# Mutating an antibody Fv against a Deinococcus head-tail adaptor protein

The target, a head-tail adaptor protein from Deinococcus: MTSVATVIDLVPGAVGVLGEPTAPSWAPREGTLPCASFPISRQGLERAQLLKVTATREVFLNPIPLNPSTTRLNVDGTTYAVKDSREWPQVTVVLAEEVN

The starting antibody Fv: VH: EVQLEQSGAELMKPGASVKISCKATGYKITDDNLEWIKQRPGHSLEWIGEINQQLGRTYYNEKVKGKVTFTADASSNTAYMQLSSLTSEDSAVYYCARDKEPFAYWGQGTTLTVSS VL: DIELTQSPATLSVTPGDSVSLSCRASQSVIFALHWYQQKSHESPRLLIKYASDLESGIPSRFSGSGSGTDFTLSINSVETEDFGVYFCQQSGGDVYTFGGGTKLDIK

Predicted starting complex, target first:
Amino acid sequence: MTSVATVIDLVPGAVGVLGEPTAPSWAPREGTLPCASFPISRQGLERAQLLKVTATREVFLNPIPLNPSTTRLNVDGTTYAVKDSREWPQVTVVLAEEVN
Amino acid sequence: EVQLEQSGAELMKPGASVKISCKATGYKITDDNLEWIKQRPGHSLEWIGEINQQLGRTYYNEKVKGKVTFTADASSNTAYMQLSSLTSEDSAVYYCARDKEPFAYWGQGTTLTVSS
Amino acid sequence: DIELTQSPATLSVTPGDSVSLSCRASQSVIFALHWYQQKSHESPRLLIKYASDLESGIPSRFSGSGSGTDFTLSINSVETEDFGVYFCQQSGGDVYTFGGGTKLDIK
Repeated sequence: MTSVATVIDLVPGAVGVLGEPTAPSWAPREGTLPCASFPISRQGLERAQLLKVTATREVFLNPIPLNPSTTRLNVDGTTYAVKDSREWPQVTVVLAEEVN
Repeated sequence: EVQLEQSGAELMKPGASVKISCKATGYKITDDNLEWIKQRPGHSLEWIGEINQQLGRTYYNEKVKGKVTFTADASSNTAYMQLSSLTSEDSAVYYCARDKEPFAYWGQGTTLTVSS
Repeated sequence: DIELTQSPATLSVTPGDSVSLSCRASQSVIFALHWYQQKSHESPRLLIKYASDLESGIPSRFSGSGSGTDFTLSINSVETEDFGVYFCQQSGGDVYTFGGGTKLDIK
């Protein structure tokens, strides 16, 4: 693994001083994780098409649970949406698409 | 229970064409990639390619370009590999396999003999 | 294409010995390396998926290790039913390839 990732979580908004709900925000976790990032493979693209999502990268991490609806990854300075996460005993495989 | 049953052995003359079948039971053949693999006697396995009928895709190893054609019939749950312009180099056992990341289920193999 | 080089080509052992089989990839396949056993006149049988994940129904004396380009299949205390040919296969590239195989023979 030759890259580093930071996990970014969707954090619920605080309740305002008048009791109103506030917007959630994206917050990076502390620390980095080793990872390997590649352009999406043919096999990954087929899986993305079957899941009806768009993805441009495959990111490999040490085993970690990730929830696509609440998780993003920053890999070497680029932020990606998690479009699919598959956990194997030794690796988590993420299908990702750049947010910006 | 997942099973892949292939058609029987074929004895063919050079220049002919042959169609080998692979019938699936226990799952829909359109759900996953179906792989085709060649093994000549005393040799390793050679990946020929795959068909994904759900995506309408076939992918062939460049080494077999123009030699093989994959099709599948969802109503009979059967995949086919057609080999054309047969030569003695096509004599081999041919396997189909379900790609369930990776090839967890294999057919029993079909022996093709091409003799002059 | 990603070339897989298996060594040794043949390994003669006595039942009860422990052995290691090597598979080297010409470029990194990360973890996308799988191991199969093939006995005479049979279809290949999946043993190990994604370098180290033991397939359901395979005895625990089989194990896999490695990542990137160097992979090992280990058999702890070989049994007579284990004799046959072992192949590695990669799914990291667009074209899937197999190694040349290692024949495990009884001594």

The heavy chain (HC) meets a helical stretch of the target at Arg42, Glu46, Gln49 and Leu50, and reaches Arg86 on a strand. The light chain (LC) contacts target Arg42 and Gln43, the aromatic Phe38, Phe60 and Trp88, and the loop residues Pro89 and Gln90. Numbering is sequential along each chain. All structures and effects here are model-based predictions, untested by experiment.

## HC Q54R and LC F31P

Is predicted binding diminished in the HC Q54R, LC F31P candidate? Yes, it is diminished.

In the starting design, our first template, HC Gln54 rests against target Leu50 and LC Phe31 grazes target Gln90. The candidate cannot be placed reliably on the target, and neither mutation can be blamed alone.

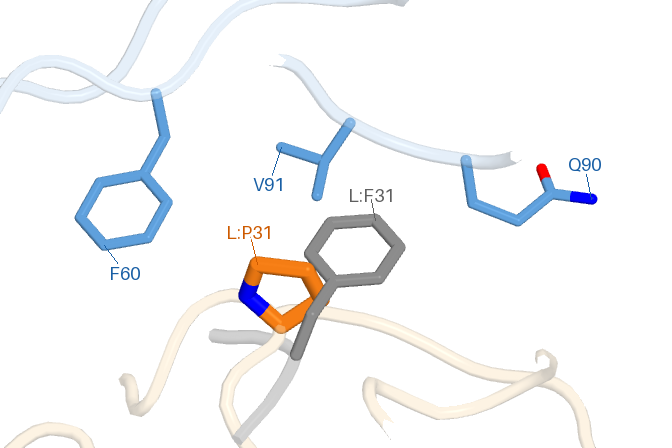
LC F31P, with the old side chain gray, the new one orange, and target Phe60, Gln90 and Val91 blue. Only one of the repeated predictions is pictured each time, with dashes for its possible hydrogen bonds; the text follows the consensus of the predictions, so the two can differ.

## HC E101D

True or false: the HC E101D candidate is predicted to bind less tightly than the template. True, it binds less tightly in the model.

HC Glu101, in CDR-H3, forms a salt bridge with target Arg86. Aspartate keeps the charge but is one carbon shorter, so reach probably matters, though the candidate's pose is uncertain.

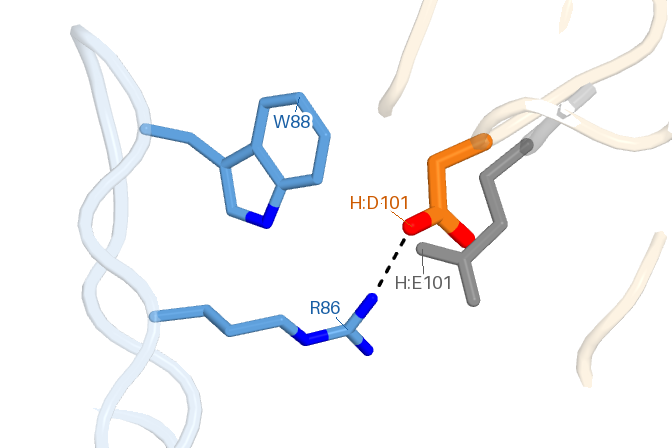
HC E101D beside target Arg86 and Trp88.

## LC I30V/A32Y/G92M

Could you tell me whether LC I30V/A32Y/G92M improves affinity? Yes, predicted affinity improves.

LC Val30 keeps isoleucine's contacts with target Phe38 and Phe60. Where LC Ala32 and Gly92 make no consistent contact, Tyr32 meets target Phe60 and Met92 meets both rings. Covering this hydrophobic surface plausibly helps, although the credit cannot be divided. Elsewhere, HC Leu55 gains a backbone hydrogen bond to target Gln49. This candidate becomes the template.

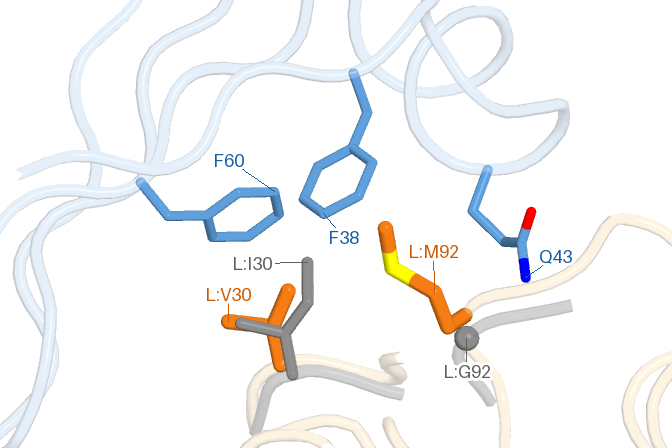
LC I30V/G92M with target Phe38, Gln43 and Phe60.

## HC L55R and LC Y32I/Y50S

Does HC L55R with LC Y32I/Y50S weaken the interaction? Yes, it greatly weakens the modelled interaction.

In the template, HC Leu55 lies against target Glu46, Gln49 and Leu50, while LC Tyr32 and Tyr50 cover target Phe60 and Trp88, respectively. No dependable pose emerges, perhaps because adding a charge and removing both rings disturbs packing on both chains.

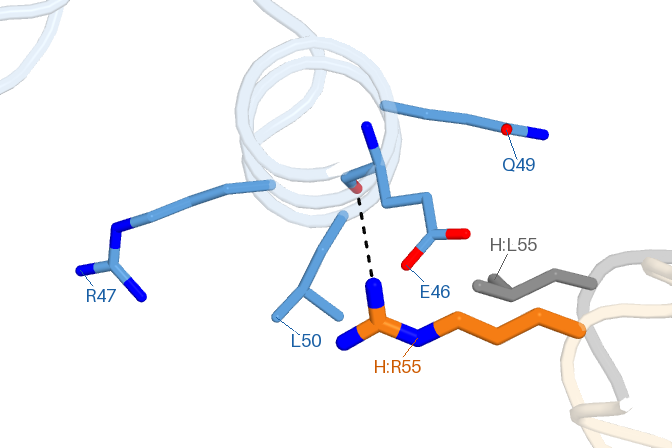
HC L55R near target Glu46, Arg47, Gln49 and Leu50.

## HC L55K

Is the HC L55K candidate worse at binding than the template? Yes, it is predicted to be far worse.

This time HC Leu55 changes alone, and again the complex is poorly defined. Lysine could in principle pair with target Glu46, but this spot on the helix seems to prefer leucine's compact, nonpolar shape to a long, charged chain.

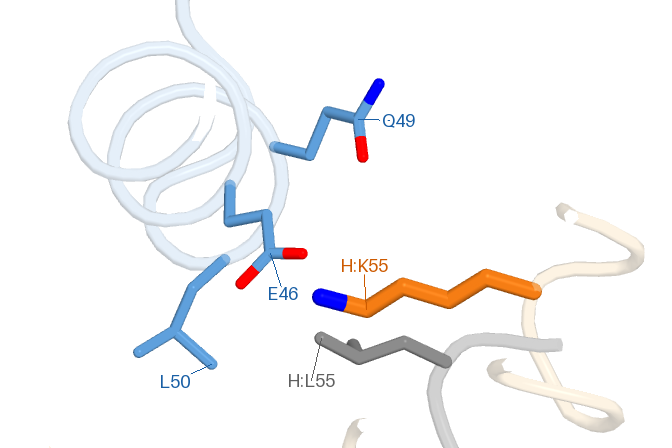
HC L55K near target Glu46, Gln49 and Leu50.

## LC V30S/S91R

Is binding diminished in the LC V30S/S91R candidate? Yes, computed binding is sharply diminished.

LC Val30 touches target Phe38 and Phe60, and LC Ser91 makes a backbone hydrogen bond to target Gln43. Serine at 30 offers less hydrophobic surface, and arginine at 91 may crowd that bond. Without a trustworthy pose, both explanations remain guesses.

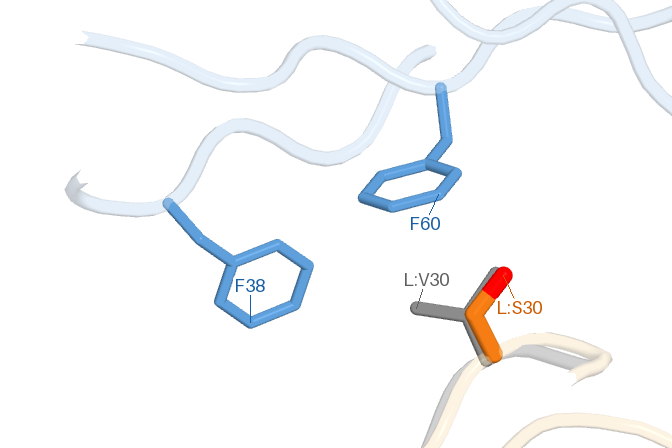
LC V30S, laid onto the template's pose, with target Phe38 and Phe60.

## LC V30I/F31A/Y32R

True or false: the LC V30I/F31A/Y32R candidate is expected to bind less tightly than the template. False; predicted binding is roughly equal.

LC Ile30 keeps valine's partners. The template's LC Phe31 contacts target Phe60, Trp88, Val91 and Val93, whereas Ala31 reaches only Val91. LC Arg32 stays against target Phe60 and adds a salt bridge to target Glu58, which may offset the lost packing. The template is unchanged.

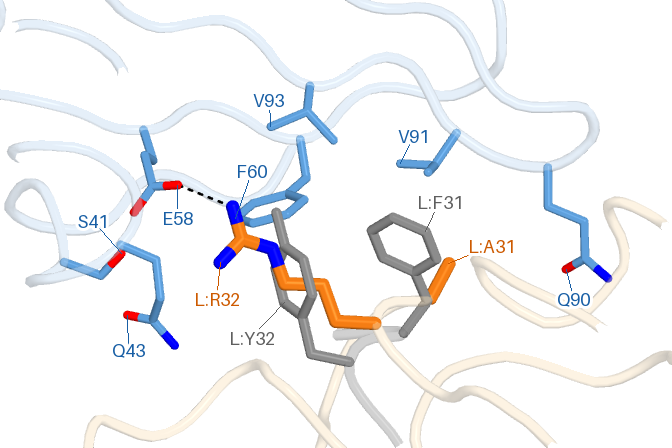
LC F31A/Y32R with target residues including Glu58, Phe60, Val91 and Val93.

## HC Y59T and LC Y32F/D94S

Would you say that HC Y59T with LC Y32F/D94S improves affinity? No, predicted affinity drops steeply.

HC Tyr59 and LC Asp94 both lean on target Arg42, and Asp94 also hydrogen-bonds to its backbone. Smaller replacements may loosen that hold, while LC Phe32 drops the hydroxyl from the ring that meets target Phe60. The new arrangement is unresolved, as is each mutation's share.

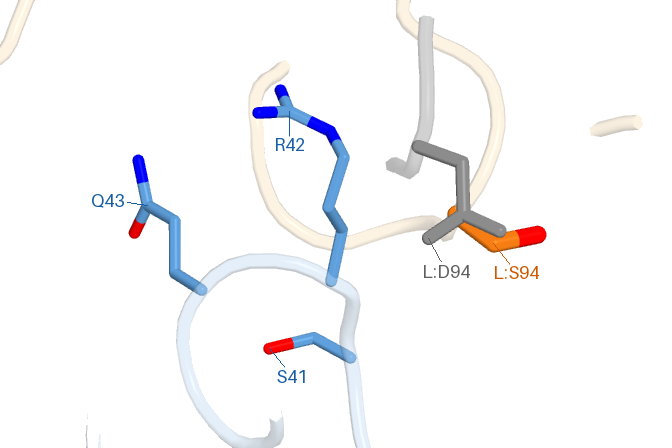
LC D94S beside target Ser41, Arg42 and Gln43.

## HC N33M and LC S52I/S91G

Does HC N33M with LC S52I/S91G weaken the interaction? Yes, the computed interaction weakens.

HC Met33 touches target Glu46 without asparagine's hydrogen bond, and LC Gly91 loses serine's backbone bond to target Gln43. LC Ile52 makes fuller contact with target Gln90 than serine does. The added packing apparently fails to repay the hydrogen bonds lost along the helix.

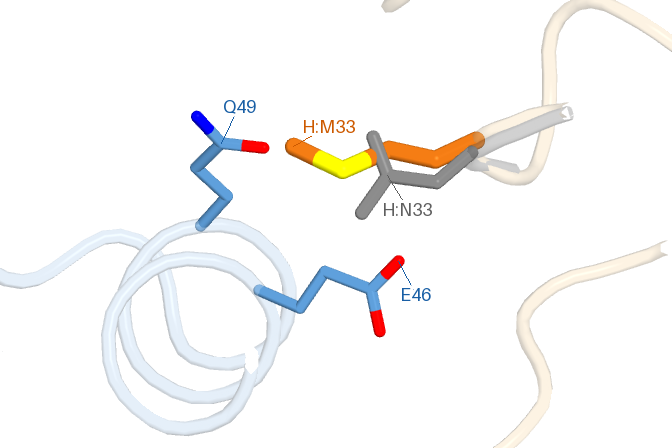
HC N33M, with the old binder laid onto the new pose, near target Glu46 and Gln49.

## HC E50I/Y59T

Is the HC E50I/Y59T candidate worse at binding than the template? Yes, much worse in the prediction.

Both original residues engage target Arg42, HC Glu50 through a salt bridge and HC Tyr59 through packing. Isoleucine removes a negative charge close to target Glu46, but losing the arginine's partners probably outweighs any relief. The candidate finds no convincing placement.

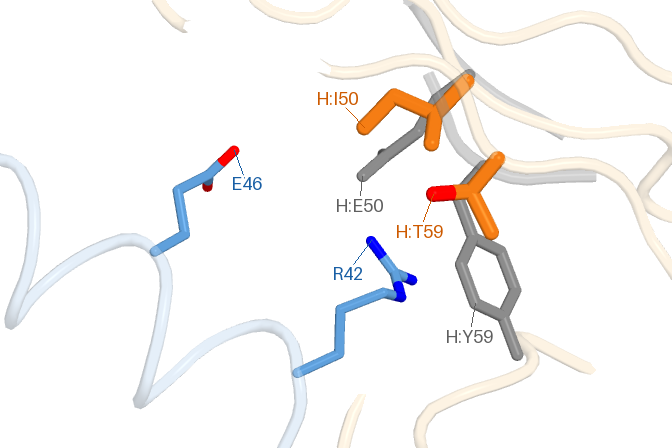
HC E50I/Y59T, laid onto the template's pose, with target Arg42 and Glu46.

## HC N33W/R57Q and LC Y32W

Is binding diminished with HC N33W/R57Q and LC Y32W? Yes, predicted binding is greatly diminished.

Target Glu46 has a hydrogen bond with HC Asn33 and a salt bridge with HC Arg57, while LC Tyr32 sits against target Phe60. Glutamine cannot form that bridge, and the tryptophans may be too bulky, but the pose is too uncertain to tell.

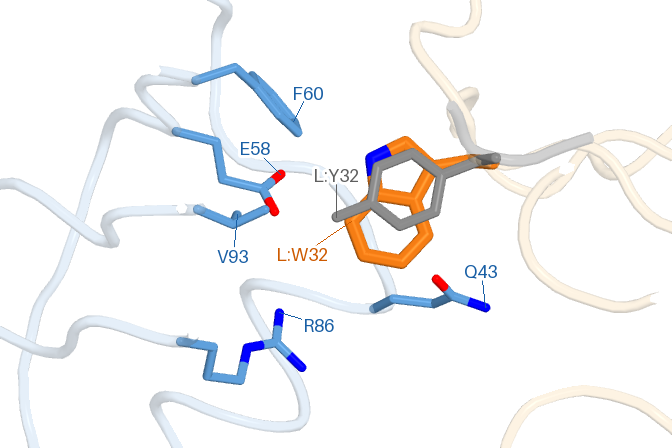
LC Y32W among target Gln43, Glu58, Phe60, Arg86 and Val93.

## LC F31P/S91T

True or false: the LC F31P/S91T candidate is modelled to bind less tightly than the template. False; it is predicted to bind more tightly.

LC Pro31 retains phenylalanine's contacts with target Trp88, Val91 and Val93, though not Phe60. LC Thr91 preserves the backbone bond to target Gln43, and LC Val30 trades target Phe60 for Gln90. These contacts do not readily explain the gain; proline and branched threonine might stiffen their loops. The earlier loss with F31P involves a different template and partner mutation, so context may matter. Both mutations join the template.

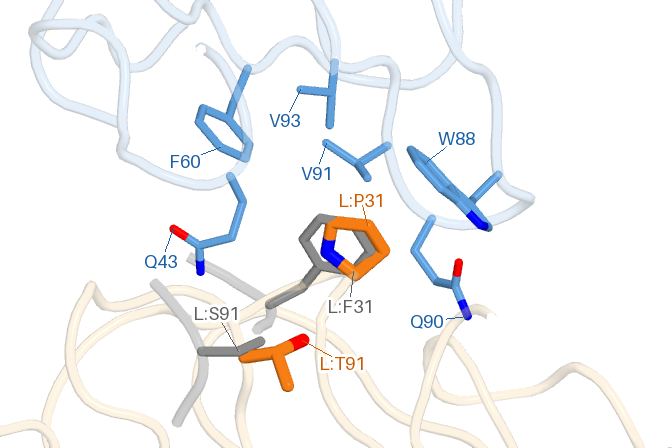
LC F31P/S91T with target Gln43, Phe60, Trp88, Gln90, Val91 and Val93.

## LC Y50W/D94W

Can you tell me whether LC Y50W/D94W improves affinity? No, expected affinity falls a long way.

LC Tyr50 lies against target Trp88, and LC Asp94 makes a backbone hydrogen bond to target Arg42. Tryptophan's larger ring system may fit poorly at either site, although there is no reliable structure to check.

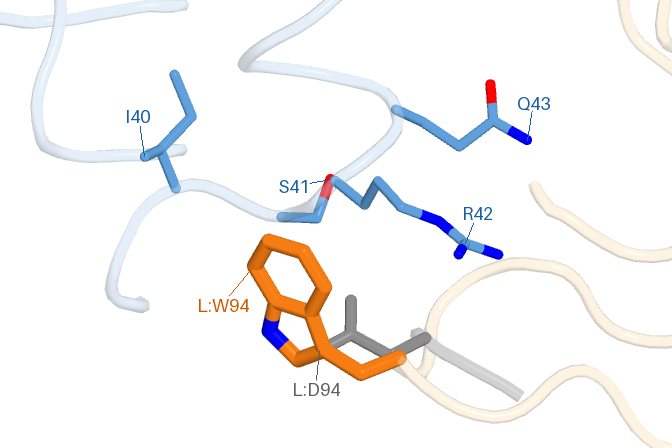
LC D94W beside target Ile40, Ser41, Arg42 and Gln43.

## HC N33K

Does HC N33K weaken the interaction? No, the predicted interaction tightens.

HC Lys33 replaces asparagine's hydrogen bond to target Glu46 with a salt bridge, and HC Gln54 settles against target Leu50. The charge pairing appears to outweigh lysine's closeness to the target's positive Arg42. Neither methionine nor tryptophan can offer such a pairing. This mutation earns the credit alone and enters the template.

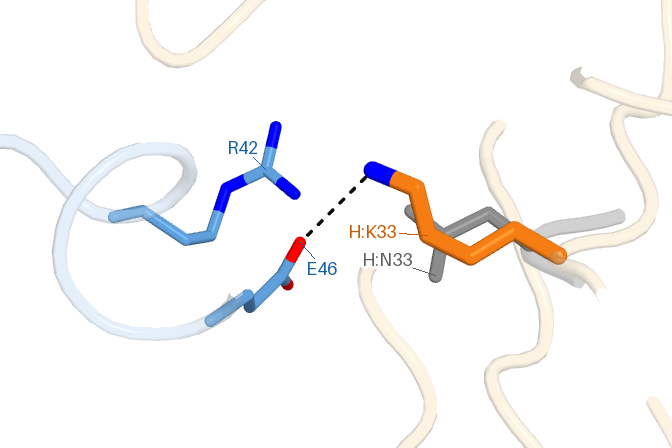
HC N33K with target Arg42 and Glu46.

## HC N52V/R57S

Is the HC N52V/R57S candidate worse at binding than the template? Yes, it is computed to be worse.

HC position 52 only brushes the target, as asparagine or valine. HC Arg57 hydrogen-bonds to target Gln49, which serine seems too short to reach, and HC Leu55 loses touch with target Glu46. A new hydrogen bond from LC Tyr50 to target Arg86 apparently does not compensate.

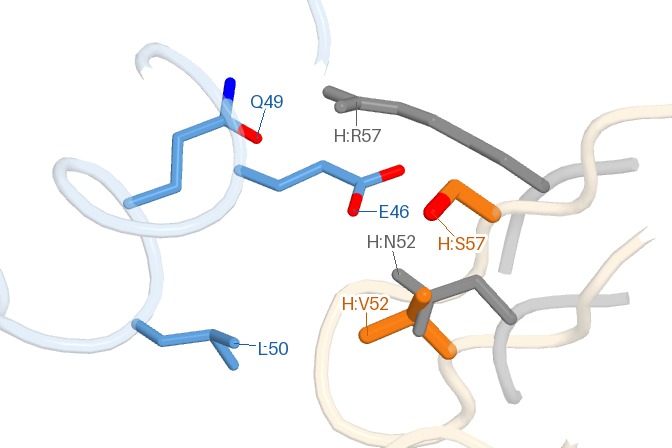
HC N52V/R57S near target Glu46, Gln49 and Leu50.

## HC R57S/E101D and LC D94Y

Is binding diminished with HC R57S/E101D and LC D94Y? Yes, modelled binding is severely diminished.

LC Tyr94 keeps the backbone bond to target Arg42 and adds packing there. However, HC Ser57 again loses target Gln49, and HC Asp101 merely skims target Arg86, without glutamate's salt bridge. This supports the idea that both HC positions need length.

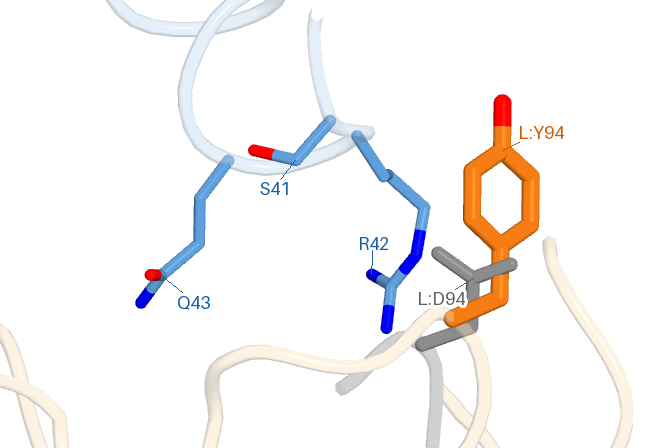
LC D94Y beside target Ser41, Arg42 and Gln43.

## The resulting design and what the target favors

The best design overall: VH: EVQLEQSGAELMKPGASVKISCKATGYKITDDKLEWIKQRPGHSLEWIGEINQQLGRTYYNEKVKGKVTFTADASSNTAYMQLSSLTSEDSAVYYCARDKEPFAYWGQGTTLTVSS VL: DIELTQSPATLSVTPGDSVSLSCRASQSVVPYLHWYQQKSHESPRLLIKYASDLESGIPSRFSGSGSGTDFTLSINSVETEDFGVYFCQQTMGDVYTFGGGTKLDIK

It carries HC N33K and LC I30V/F31P/A32Y/S91T/G92M. It is predicted to bind far better than the start, with a confidently modelled interface.

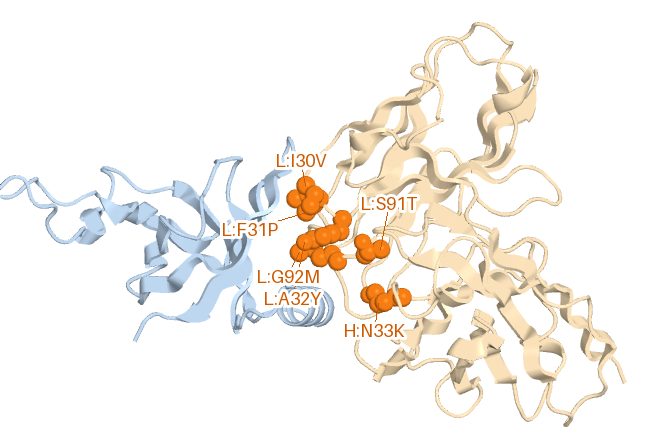
The whole final complex, with the target pale blue, the binder pale orange, and side chains that differ from the start as orange spheres.

Along the target's helix, the predictions favor complementary charges backed by packing. HC Lys33 pairs with target Glu46, while HC Glu50 and Tyr59 hold target Arg42. Nonpolar HC Leu55 lies along the helix, and long, polar HC Arg57 reaches target Gln49. Compact CDR-L3 residues make backbone hydrogen bonds: LC Thr91 and Gly93 to target Gln43, and LC Asp94 to target Arg42.

On the strands, the predictions favor hydrophobic cover: LC Tyr32 and Met92 on target Phe60, LC Tyr50 on target Trp88, and LC Pro31 on target Trp88, Val91 and Val93. Target Arg86 is better served by glutamate than aspartate at HC 101.

The clearest things to avoid are a positive charge at HC 55 and a shorter acid at HC 101. Less certainly, since the evidence comes from combined mutations, the predictions disfavor stripping target Arg42 of its partners, shortening HC Arg57, and introducing tryptophans at the contact positions tried.